# Mutating a minibinder against phosphoribosylglycinamide formyltransferase

The target was a bacterial phosphoribosylglycinamide formyltransferase.

Target sequence: MKKIVVFTSGNGSNFEAILQAIEDKTLVAQVVGLICDHADAYCLTRAKNRSIQTALFLRKDFTDKAQMDEAIANQCQIWQAEWLVLAGYMRLISNPILQRYPKHIVNIHPSLLPLYRGKDAIGQAIAAGEKTMGISIHYVDEGMDTGEIIAQFPFEVLEGEDRHTIETRLHALEHKVYPAVLRQLMEENT

Starting binder sequence: SLKERLLKELKELAKTDEYFKLLLEMYEKGKSERDFIREVAKRGIFPDVKDSRFARKFLKAQQ

This is the structural model for those sequences.
């Protein structure tokens, strides 16, 4: 059974979807901890409700990002993590973490990469008038959303759809595909 | 080669699967990866995870 650590900055709806998939046994894994960088994030409540350990790392408590990521990497090792799963984590992953988990850090991004990297990918795609949007799941490297793409899932945006409807559809798609990709990755590495 | 092996596998998958039929058709016509992704969405084809991962591996290998 693979040990995973989830990284989340906010609500944690993808974290919740991963937990549900484990509970219904469609994903065979153990979440050994949640890394969070915001004290008020709802993901912390989701973890508490399931007795999942959490560790909070506030950027302001560290001299620089490397020092913060060193502390995070140390915590992941204490939890014996084998995979790091980013699920709404808003900070770049730097070398202290990358060097300890080569090819074992994954992320989900709400665009058809390489389009609309970075912040507010949904807003960027809408502003560009995109008729085709989607989700990319990729390995994490030094860049923002630049790692090797594992899988992509497109869908057609209907004319006149507002941002809320598009976000709802994208999040529903994320909740379906992210646990499924994780299952395959962990089965391949058995 | 990896290119040749993946193309052979795609041709086999395309015999019975509409997603891979489309991928093969667009590859043979010289259409872009973006054209393929757009057509998948337009036709309402929803690939499962294994299919999406194979298509990505195939398209990367053809670069």
């Amino acid at each position: 059974m693979k040990k995973i650590v989830v990284f989340t900055s906010g609500n944690g709806s993808n974290f919740e979807a991963i937990l549900q998939a484990i509970e219904d046994k469609t994903l065979v894994a153990q979440v050994v901890g949640l890394i969070c960088d915001h004290a008020d994030a709802y993901c912390l409540t989701r973890a508490k409700n399931r007795s999942i350990q959490t560790a909070l790392f506030l950027r302001k408590d560290f001299t620089d990002k490397a020092q913060m990521d060193e502390a995070i990497a140390n915590q992941c090792q204490i939890w014996q993590a084998e995979w790091l799963v980013l699920a709404g984590y808003m900070r770049l992953i730097s070398n202290p973490i990358l060097q300890r988990y080569p090819k074992h850090i994954v992320n989900i991004h709400p665009s058809l990469l390489p389009l609309y990297r970075g912040k507010d990918a949904i807003g960027q795609a809408i502003a560009a008038g995109e008729k085709t949007m989607g989700i990319s799941i990729h390995y994490v490297d030094e860049g923002m959303d630049t790692g090797e793409i594992i899988a992509q899932f497109p869908f057609e945006v209907l004319e006149g759809e507002d941002r809320h409807t598009i976000e709802t559809r994208l999040h529903a798609l994320e909740h379906k595909v992210y646990p499924a990709v994780l299952r395959q990755l962990m089965e391949e590495n058995t | 080669s990896l290119k040749e092996r993946l193309l052979k596998e795609l041709k086999e998958l395309a015999k019975t699967d509409e997603y891979f039929k489309l991928l093969l058709e667009m590859y043979e016509k010289g259409k872009s990866e973006r054209d393929f992704i757009r057509e998948v969405a337009k036709r309402g084809i929803f690939p499962d995870v294994k299919d999406s991962r194979f298509a990505r591996k195939f398209l990367k290998a053809q670069q």

Every structure and every verdict on binding here was computed, not measured.

## Trial 1: K50M

In the starting binder, the first template, K50 on helix 4 only grazed target Q184. Changing it to methionine lowered predicted affinity. The variant had no reliable pose, and so faint an original contact did not explain the loss.

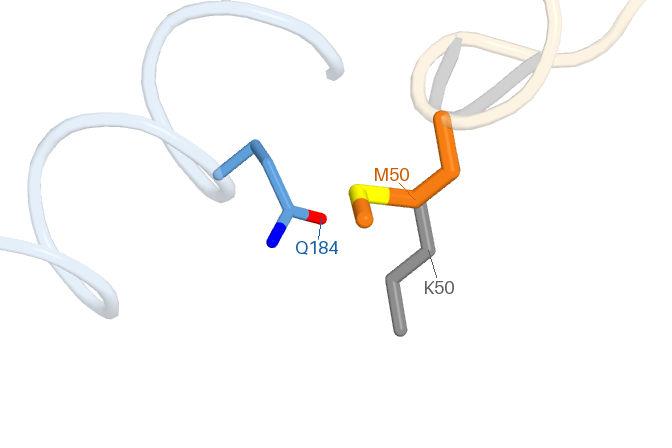
K50M beside target Q184, with the old side chain in gray, the new one in orange and the target in blue. Here and below, any dashes link polar atoms that lie close in one sampled model; the discussion ignores those that don't recur across predictions.

## Trial 2: A41R, F46Q, V49Q

Three nonpolar residues became polar. A41 on helix 3 had rested on target T132, F155 and E156, loop residue F46 on target L173 and K176, and V49 on helix 4 on target F153, A180, V181 and Q184. The variant underperformed in silico and could not be placed with confidence. Burying polar groups was probably costly, though no single mutation could be blamed.

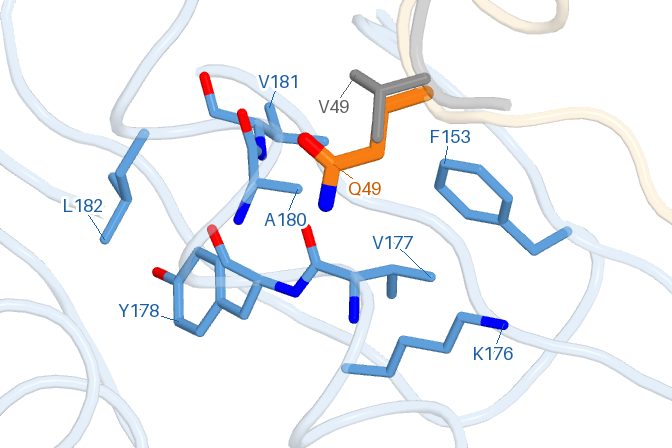
V49Q overlaid on the template's pose, near target F153, V177, A180 and V181.

## Trial 3: E33L, R34K, R56K, K60R

On helix 3, E33 had brushed target Q152 and R34 had lain against target L115. On helix 4, R56 had touched target I149 and K60 had formed a salt bridge with target E148. The set was computed to be unfavorable, and no dependable pose emerged. Three mutations preserved charge, so side-chain shape or the loss of binder E33 may have mattered.

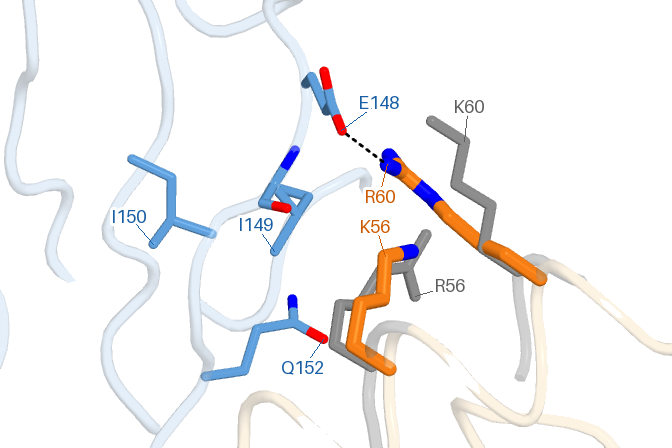
R56K and K60R with target E148, I149, I150 and Q152.

## Trial 4: R5K, F46L, R56V

R5 on helix 1 had no lasting target contact, whereas F46 had leaned on target L173 and K176, and R56 on target I149. Predicted affinity was far higher, and this variant became the template. L46 met target F153 and L173, V56 covered target I149 and A151, and K5 stayed off the interface. The smaller aliphatic side chains may have fitted these nonpolar patches well, but neither was tested alone.

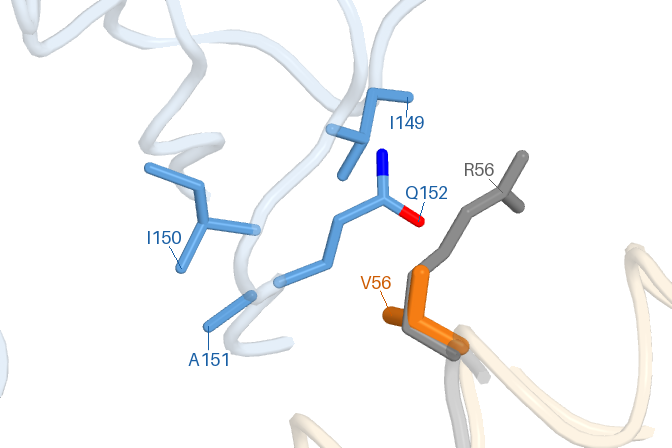
R56V with target I149, I150, A151 and Q152.

## Trial 5: A41I, V49Y, K50E, S52Q

A41 had nestled against target T132, P154, F155 and E156, V49 against target A180, V181 and Q184, and K50 against target Q184. S52 on helix 4 had touched target F153 and hydrogen-bonded to the target's Q152 backbone. The result was a far poorer predicted binder, without a credible pose. Enlarging three interface residues at once may have crowded the site.

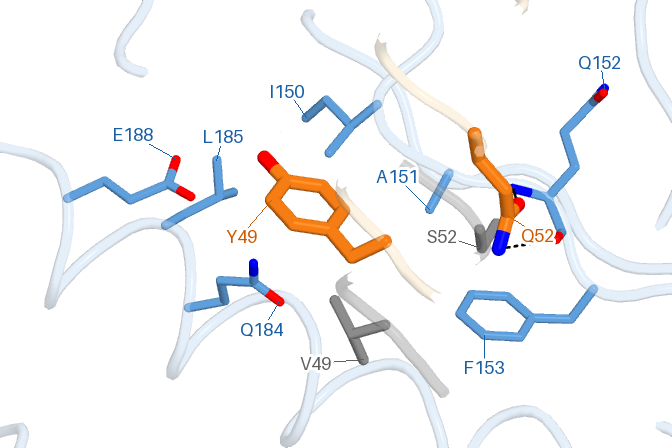
V49Y and S52Q near target I150, Q152, F153 and Q184.

## Trial 6: S52Q

This trial changed only S52, the partner of target Q152 and F153. Glutamine was predicted to destabilize the complex severely, and the binder's position became uncertain. With the surrounding residues of this template, the longer side chain apparently could not stand in for serine.

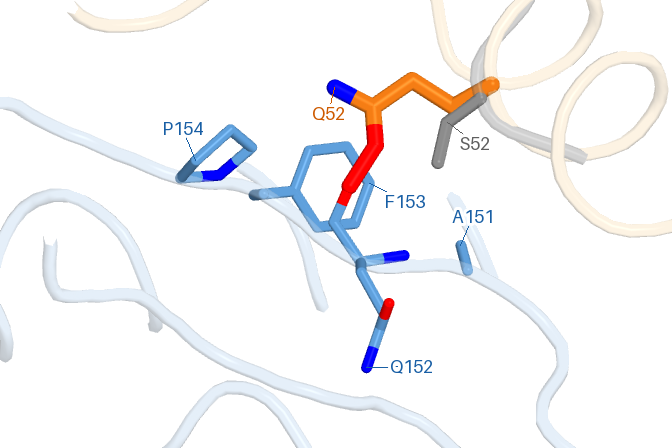
S52Q with target A151, Q152, F153 and P154.

## Trial 7: E33A, D48F, V49E, R53S

E33 and loop residue D48 had skimmed target Q152 and F153, respectively, while V49 had sat on target A180, V181 and Q184. R53 on helix 4 had touched target I150, hydrogen-bonded to target Q184 and paired with target E188. Predicted affinity was much lower, with no trustworthy pose. A carboxylate in valine's largely nonpolar site and removal of the salt bridge were both plausible causes.

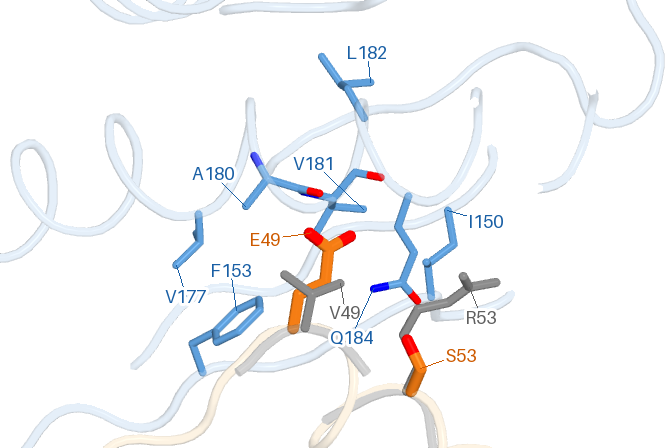
V49E and R53S overlaid on the template's pose, near target I150, F153, V181 and Q184.

## Trial 8: V40M, A41G, D48L, K50Q

V40 on helix 3 had contacted target P154, and A41 target T132 and P154 through E156. D48 had grazed target F153, and K50 had rested on target Q184. The variant underperformed badly in silico.

M40 kept its predecessor's contact and L48 reached target Q184, but G41 hardly met the target and Q50 disengaged. Although binder P47 and V49 gained contacts, L46 lost target L173 and S52 lost its hydrogen bond. Removing alanine's methyl group may have helped unseat the binder.

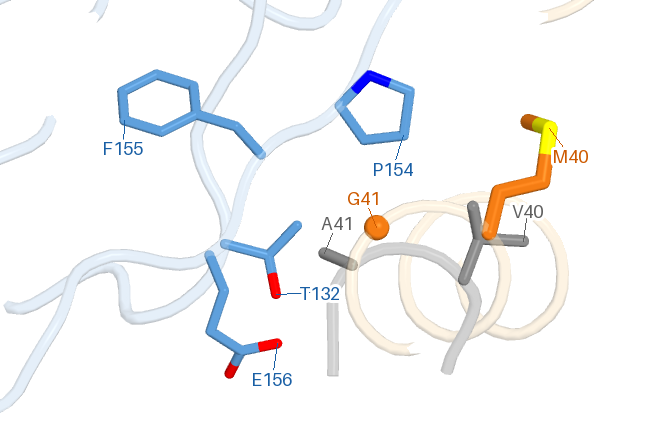
A41G and V40M with target T132, P154, F155 and E156.

## Trial 9: V40A

V40, which lay against target P154, was trimmed to alanine. This was computed to be unfavorable. A40 made no steady contact, and neighboring A41 lost target T132, F155 and E156, although binder P47 picked up target P154. Valine's branched side chain probably helped seat helix 3 on the target strand.

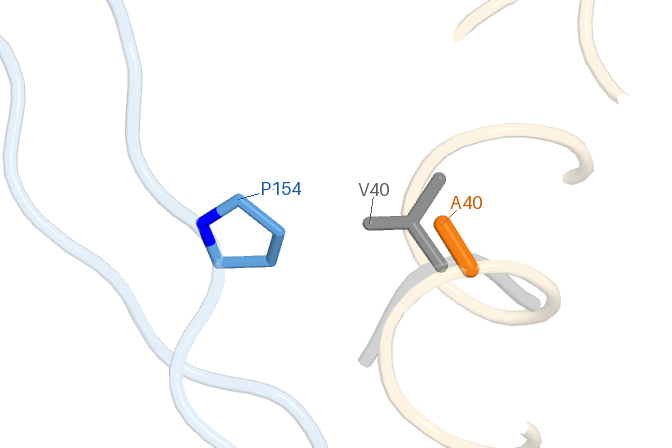
V40A beside target P154.

## Trial 10: E9Q, D48P, S52Q, V56R

E9 on helix 1 had no steady partner, and D48 had brushed target F153. S52 had bonded to the target's Q152 backbone, and V56 had covered target I149 and A151. The combination was a better predicted binder and became the template.

Q52 kept the backbone hydrogen bond and touched target A151, while R56 bonded to the target's I149 backbone. Q9 and P48 made no lasting contact, but binder P47 gained target F153 and P154. Contacts with target L112, T132 and L173 lapsed. Since S52Q alone had been strongly unfavorable, its effect evidently depended on its companions, perhaps through proline reshaping the loop or arginine anchoring helix 4.

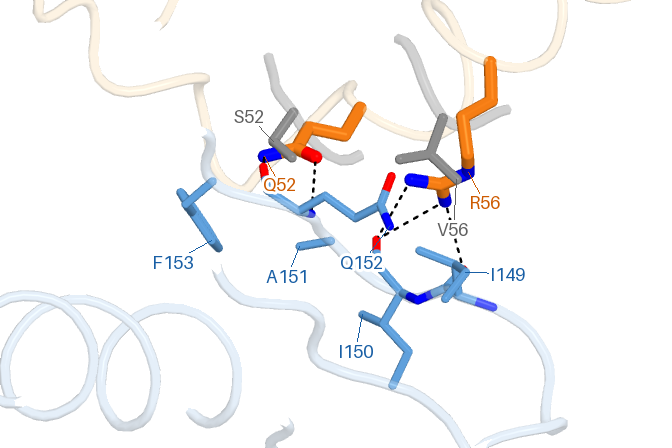
V56R and S52Q along target I149 through F153.

## Trial 11: F20M

F20 on helix 2 had no persistent contact with the target. The methionine variant outperformed the template in silico and replaced it. M20 also stayed off the interface, yet L46 gained target L173 and V177, and V49 traded target A180 for I150. Altered packing within the binder may have adjusted its binding face.

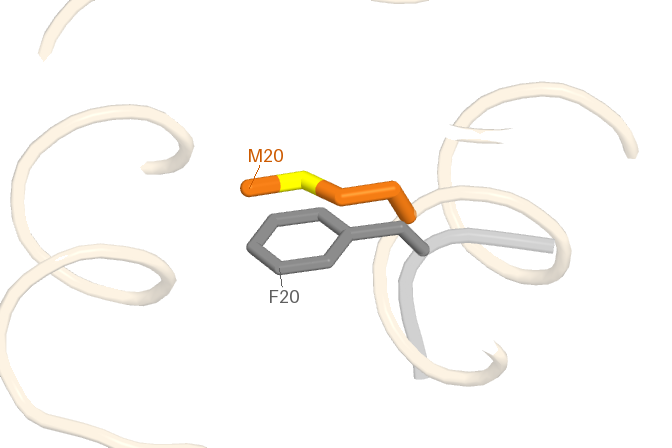
F20M, with no target residue close enough to be drawn.

## Trial 12: K50E

The charge of K50, now in glancing contact with target E188, was reversed. Predicted affinity was essentially unchanged, and the template was retained. E50 lay near the like charge of target E188, which suggested that this peripheral pairing counted for little.

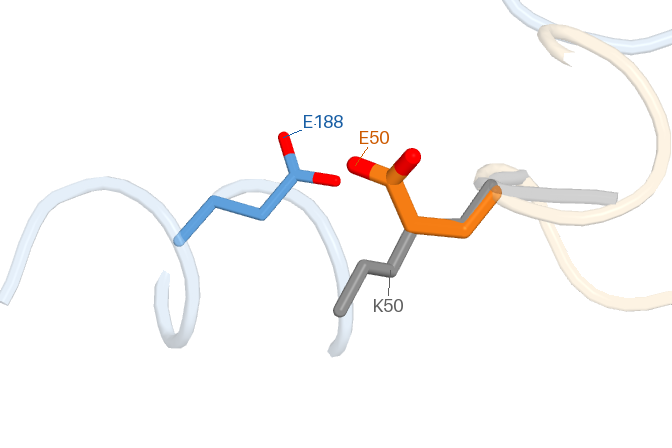
K50E beside target E188.

## Trial 13: E33Q, P48S, Q52N

E33 had no steady partner, P48 had skimmed target Q184, and Q52 had lain on target A151 and Q152, bonding to the latter's backbone. The mutations were predicted to destabilize the complex. N52 preserved that bond, but binder R56 lost one to the target's I150 backbone. A shorter amide or a looser loop may have shifted helix 4.

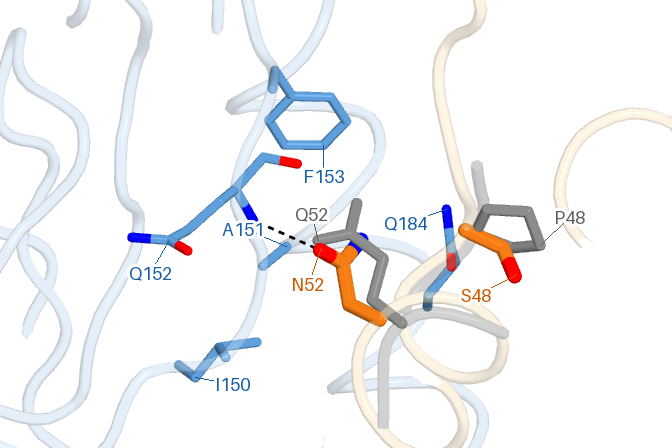
Q52N and P48S near target A151, Q152, F153 and Q184.

## Trial 14: P47I, K50E, Q52D, R56Y

Loop residue P47 had rested on target F153, and K50 had grazed target E188. Binder Q52 and R56 had hydrogen-bonded to the target backbone, the first at Q152 and the second at I149 and I150. This set was computed to be highly unfavorable and yielded no reliable pose. K50E alone had been neutral, so suspicion fell on the other three, which replaced a rigid proline and both backbone-binding side chains.

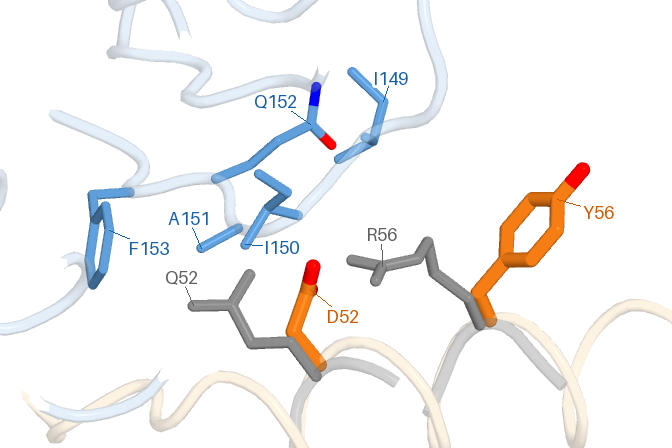
Q52D and R56Y overlaid on the template's pose, along target I149 through F153.

## Trial 15: A41E, P48S, R56E

A41 had fitted against target P154, F155 and E156, P48 had brushed target Q184, and R56 had held the target backbone at I149 and I150. Predicted affinity was far lower, and the pose was unresolved. E41 would bring bulk and negative charge toward target E156, and E56 could not donate arginine's hydrogen bonds. Either might have contributed.

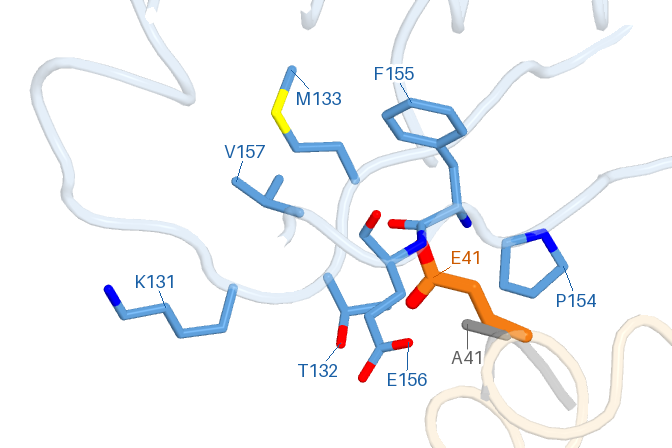
A41E overlaid on the template's pose, near target T132, P154, F155 and E156.

## Trial 16: V40T, A41S, L46I, R56Q

V40 and A41 had shared the target's P154 through E156 stretch. L46 had touched target F153, L173, K176 and V177, and R56 had bonded to target I149 and I150. The variant was a much poorer predicted binder, with no convincing placement. Added hydroxyls, different branching at position 46 and shorter reach at 56 may have eroded several contacts together.

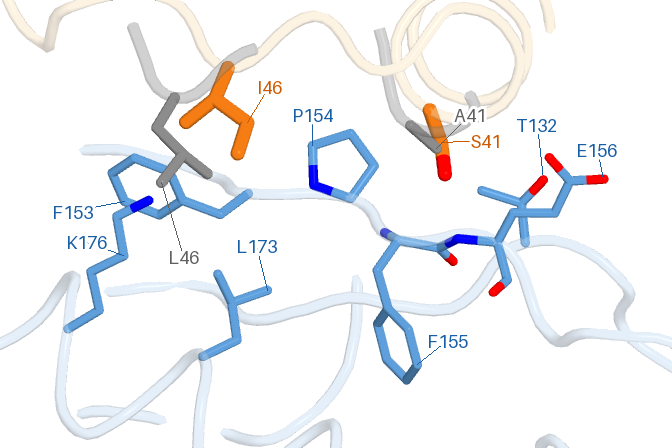
A41S and L46I near target F153, P154, E156, L173 and K176.

## Trial 17: K5E, P48T, Q52S

K5 had no steady target contact, P48 had just reached target Q184, and Q52 had engaged target A151 and Q152. In silico, the variant underperformed by a wide margin. S52 kept the backbone bond, but L46 lost target V177, and V49 lost target I150 and its backbone hydrogen bond to target Q184. Helix 4 gained other contacts, suggesting a shifted fit, possibly because P48 and Q52 had worked together.

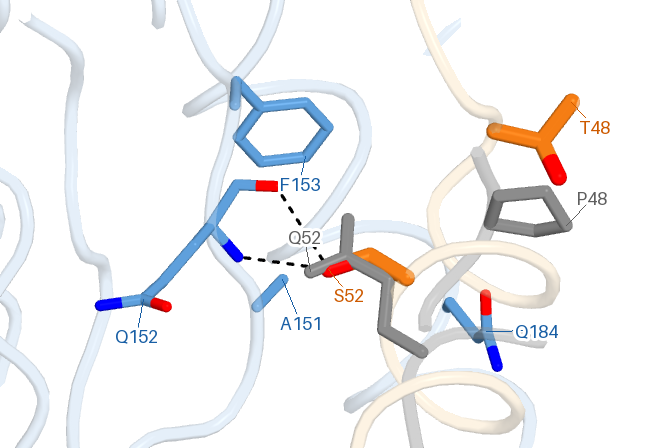
Q52S and P48T with target A151, Q152, F153 and Q184.

## Trial 18: I37V, V49I, K50L, R56E

I37 on helix 3 had touched target P154, and V49 target I150, V181 and Q184. K50 had skimmed target E188, and R56 had bonded to target I149 and I150. Predicted affinity was lower. V37 and L50 kept the earlier contacts, I49 exchanged target V181 for L185, and E56 had no steady partner. Losing arginine's hydrogen bonds seemed the likeliest cause, though it was not isolated.

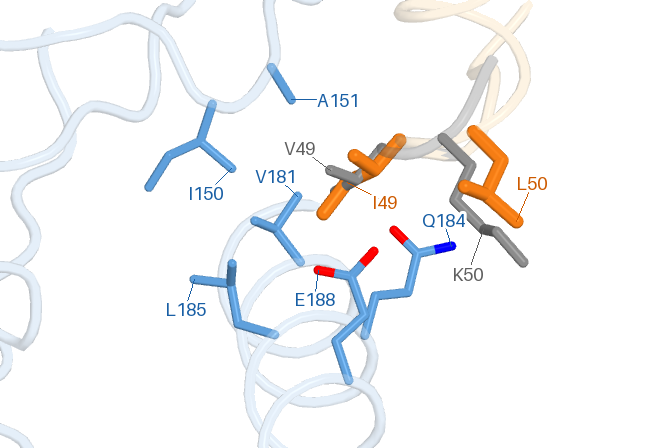
V49I and K50L near target I150, V181, Q184, L185 and E188.

## The final design and what the predictions favor

The best design was the template from trial 11, a far better predicted binder than the start, with a confidently modelled interface. It carried R5K, E9Q, F20M, F46L, D48P and S52Q, while position 56 had returned to arginine.

Final sequence: SLKEKLLKQLKELAKTDEYMKLLLEMYEKGKSERDFIREVAKRGILPPVKDQRFARKFLKAQQ

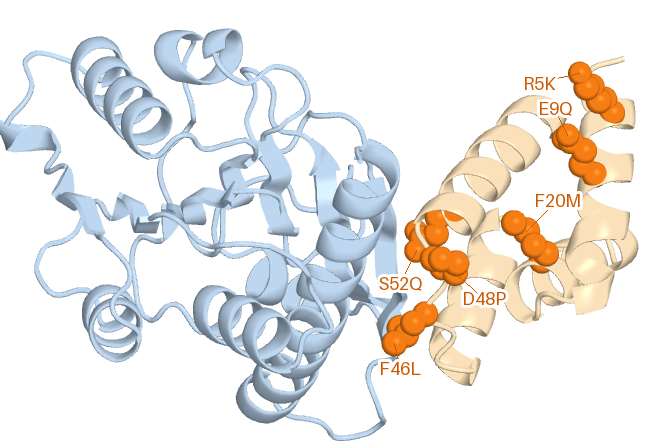
The final complex, with the target in pale blue, the binder in pale orange and side chains that differ from the start as orange spheres.

The predictions favored compact nonpolar side chains at the center of the interface. Binder I37, V40 and a small A41 covered the target strand around P154, while L46 and P47 met target F153, with L46 also reaching target L173, K176 and V177. Binder V49 sat among target I150, V181 and Q184.

Alongside these, they favored long polar side chains: binder Q52 and R56 to hydrogen-bond with the target backbone at I149, I150 and Q152, and R53 to pair with target E188. Context mattered, since glutamine at 52 was favored only in designs that also had P48 and R56, and valine had served at 56 earlier. Binder M20 helped without touching the target.

The predictions argued against trimming V40. On the less direct evidence of combined mutations, they also disfavored glycine, bulky or polar residues at 41, polar or aromatic residues at 49, replacing P48 once Q52 was present, and acidic residues at 52 or 56.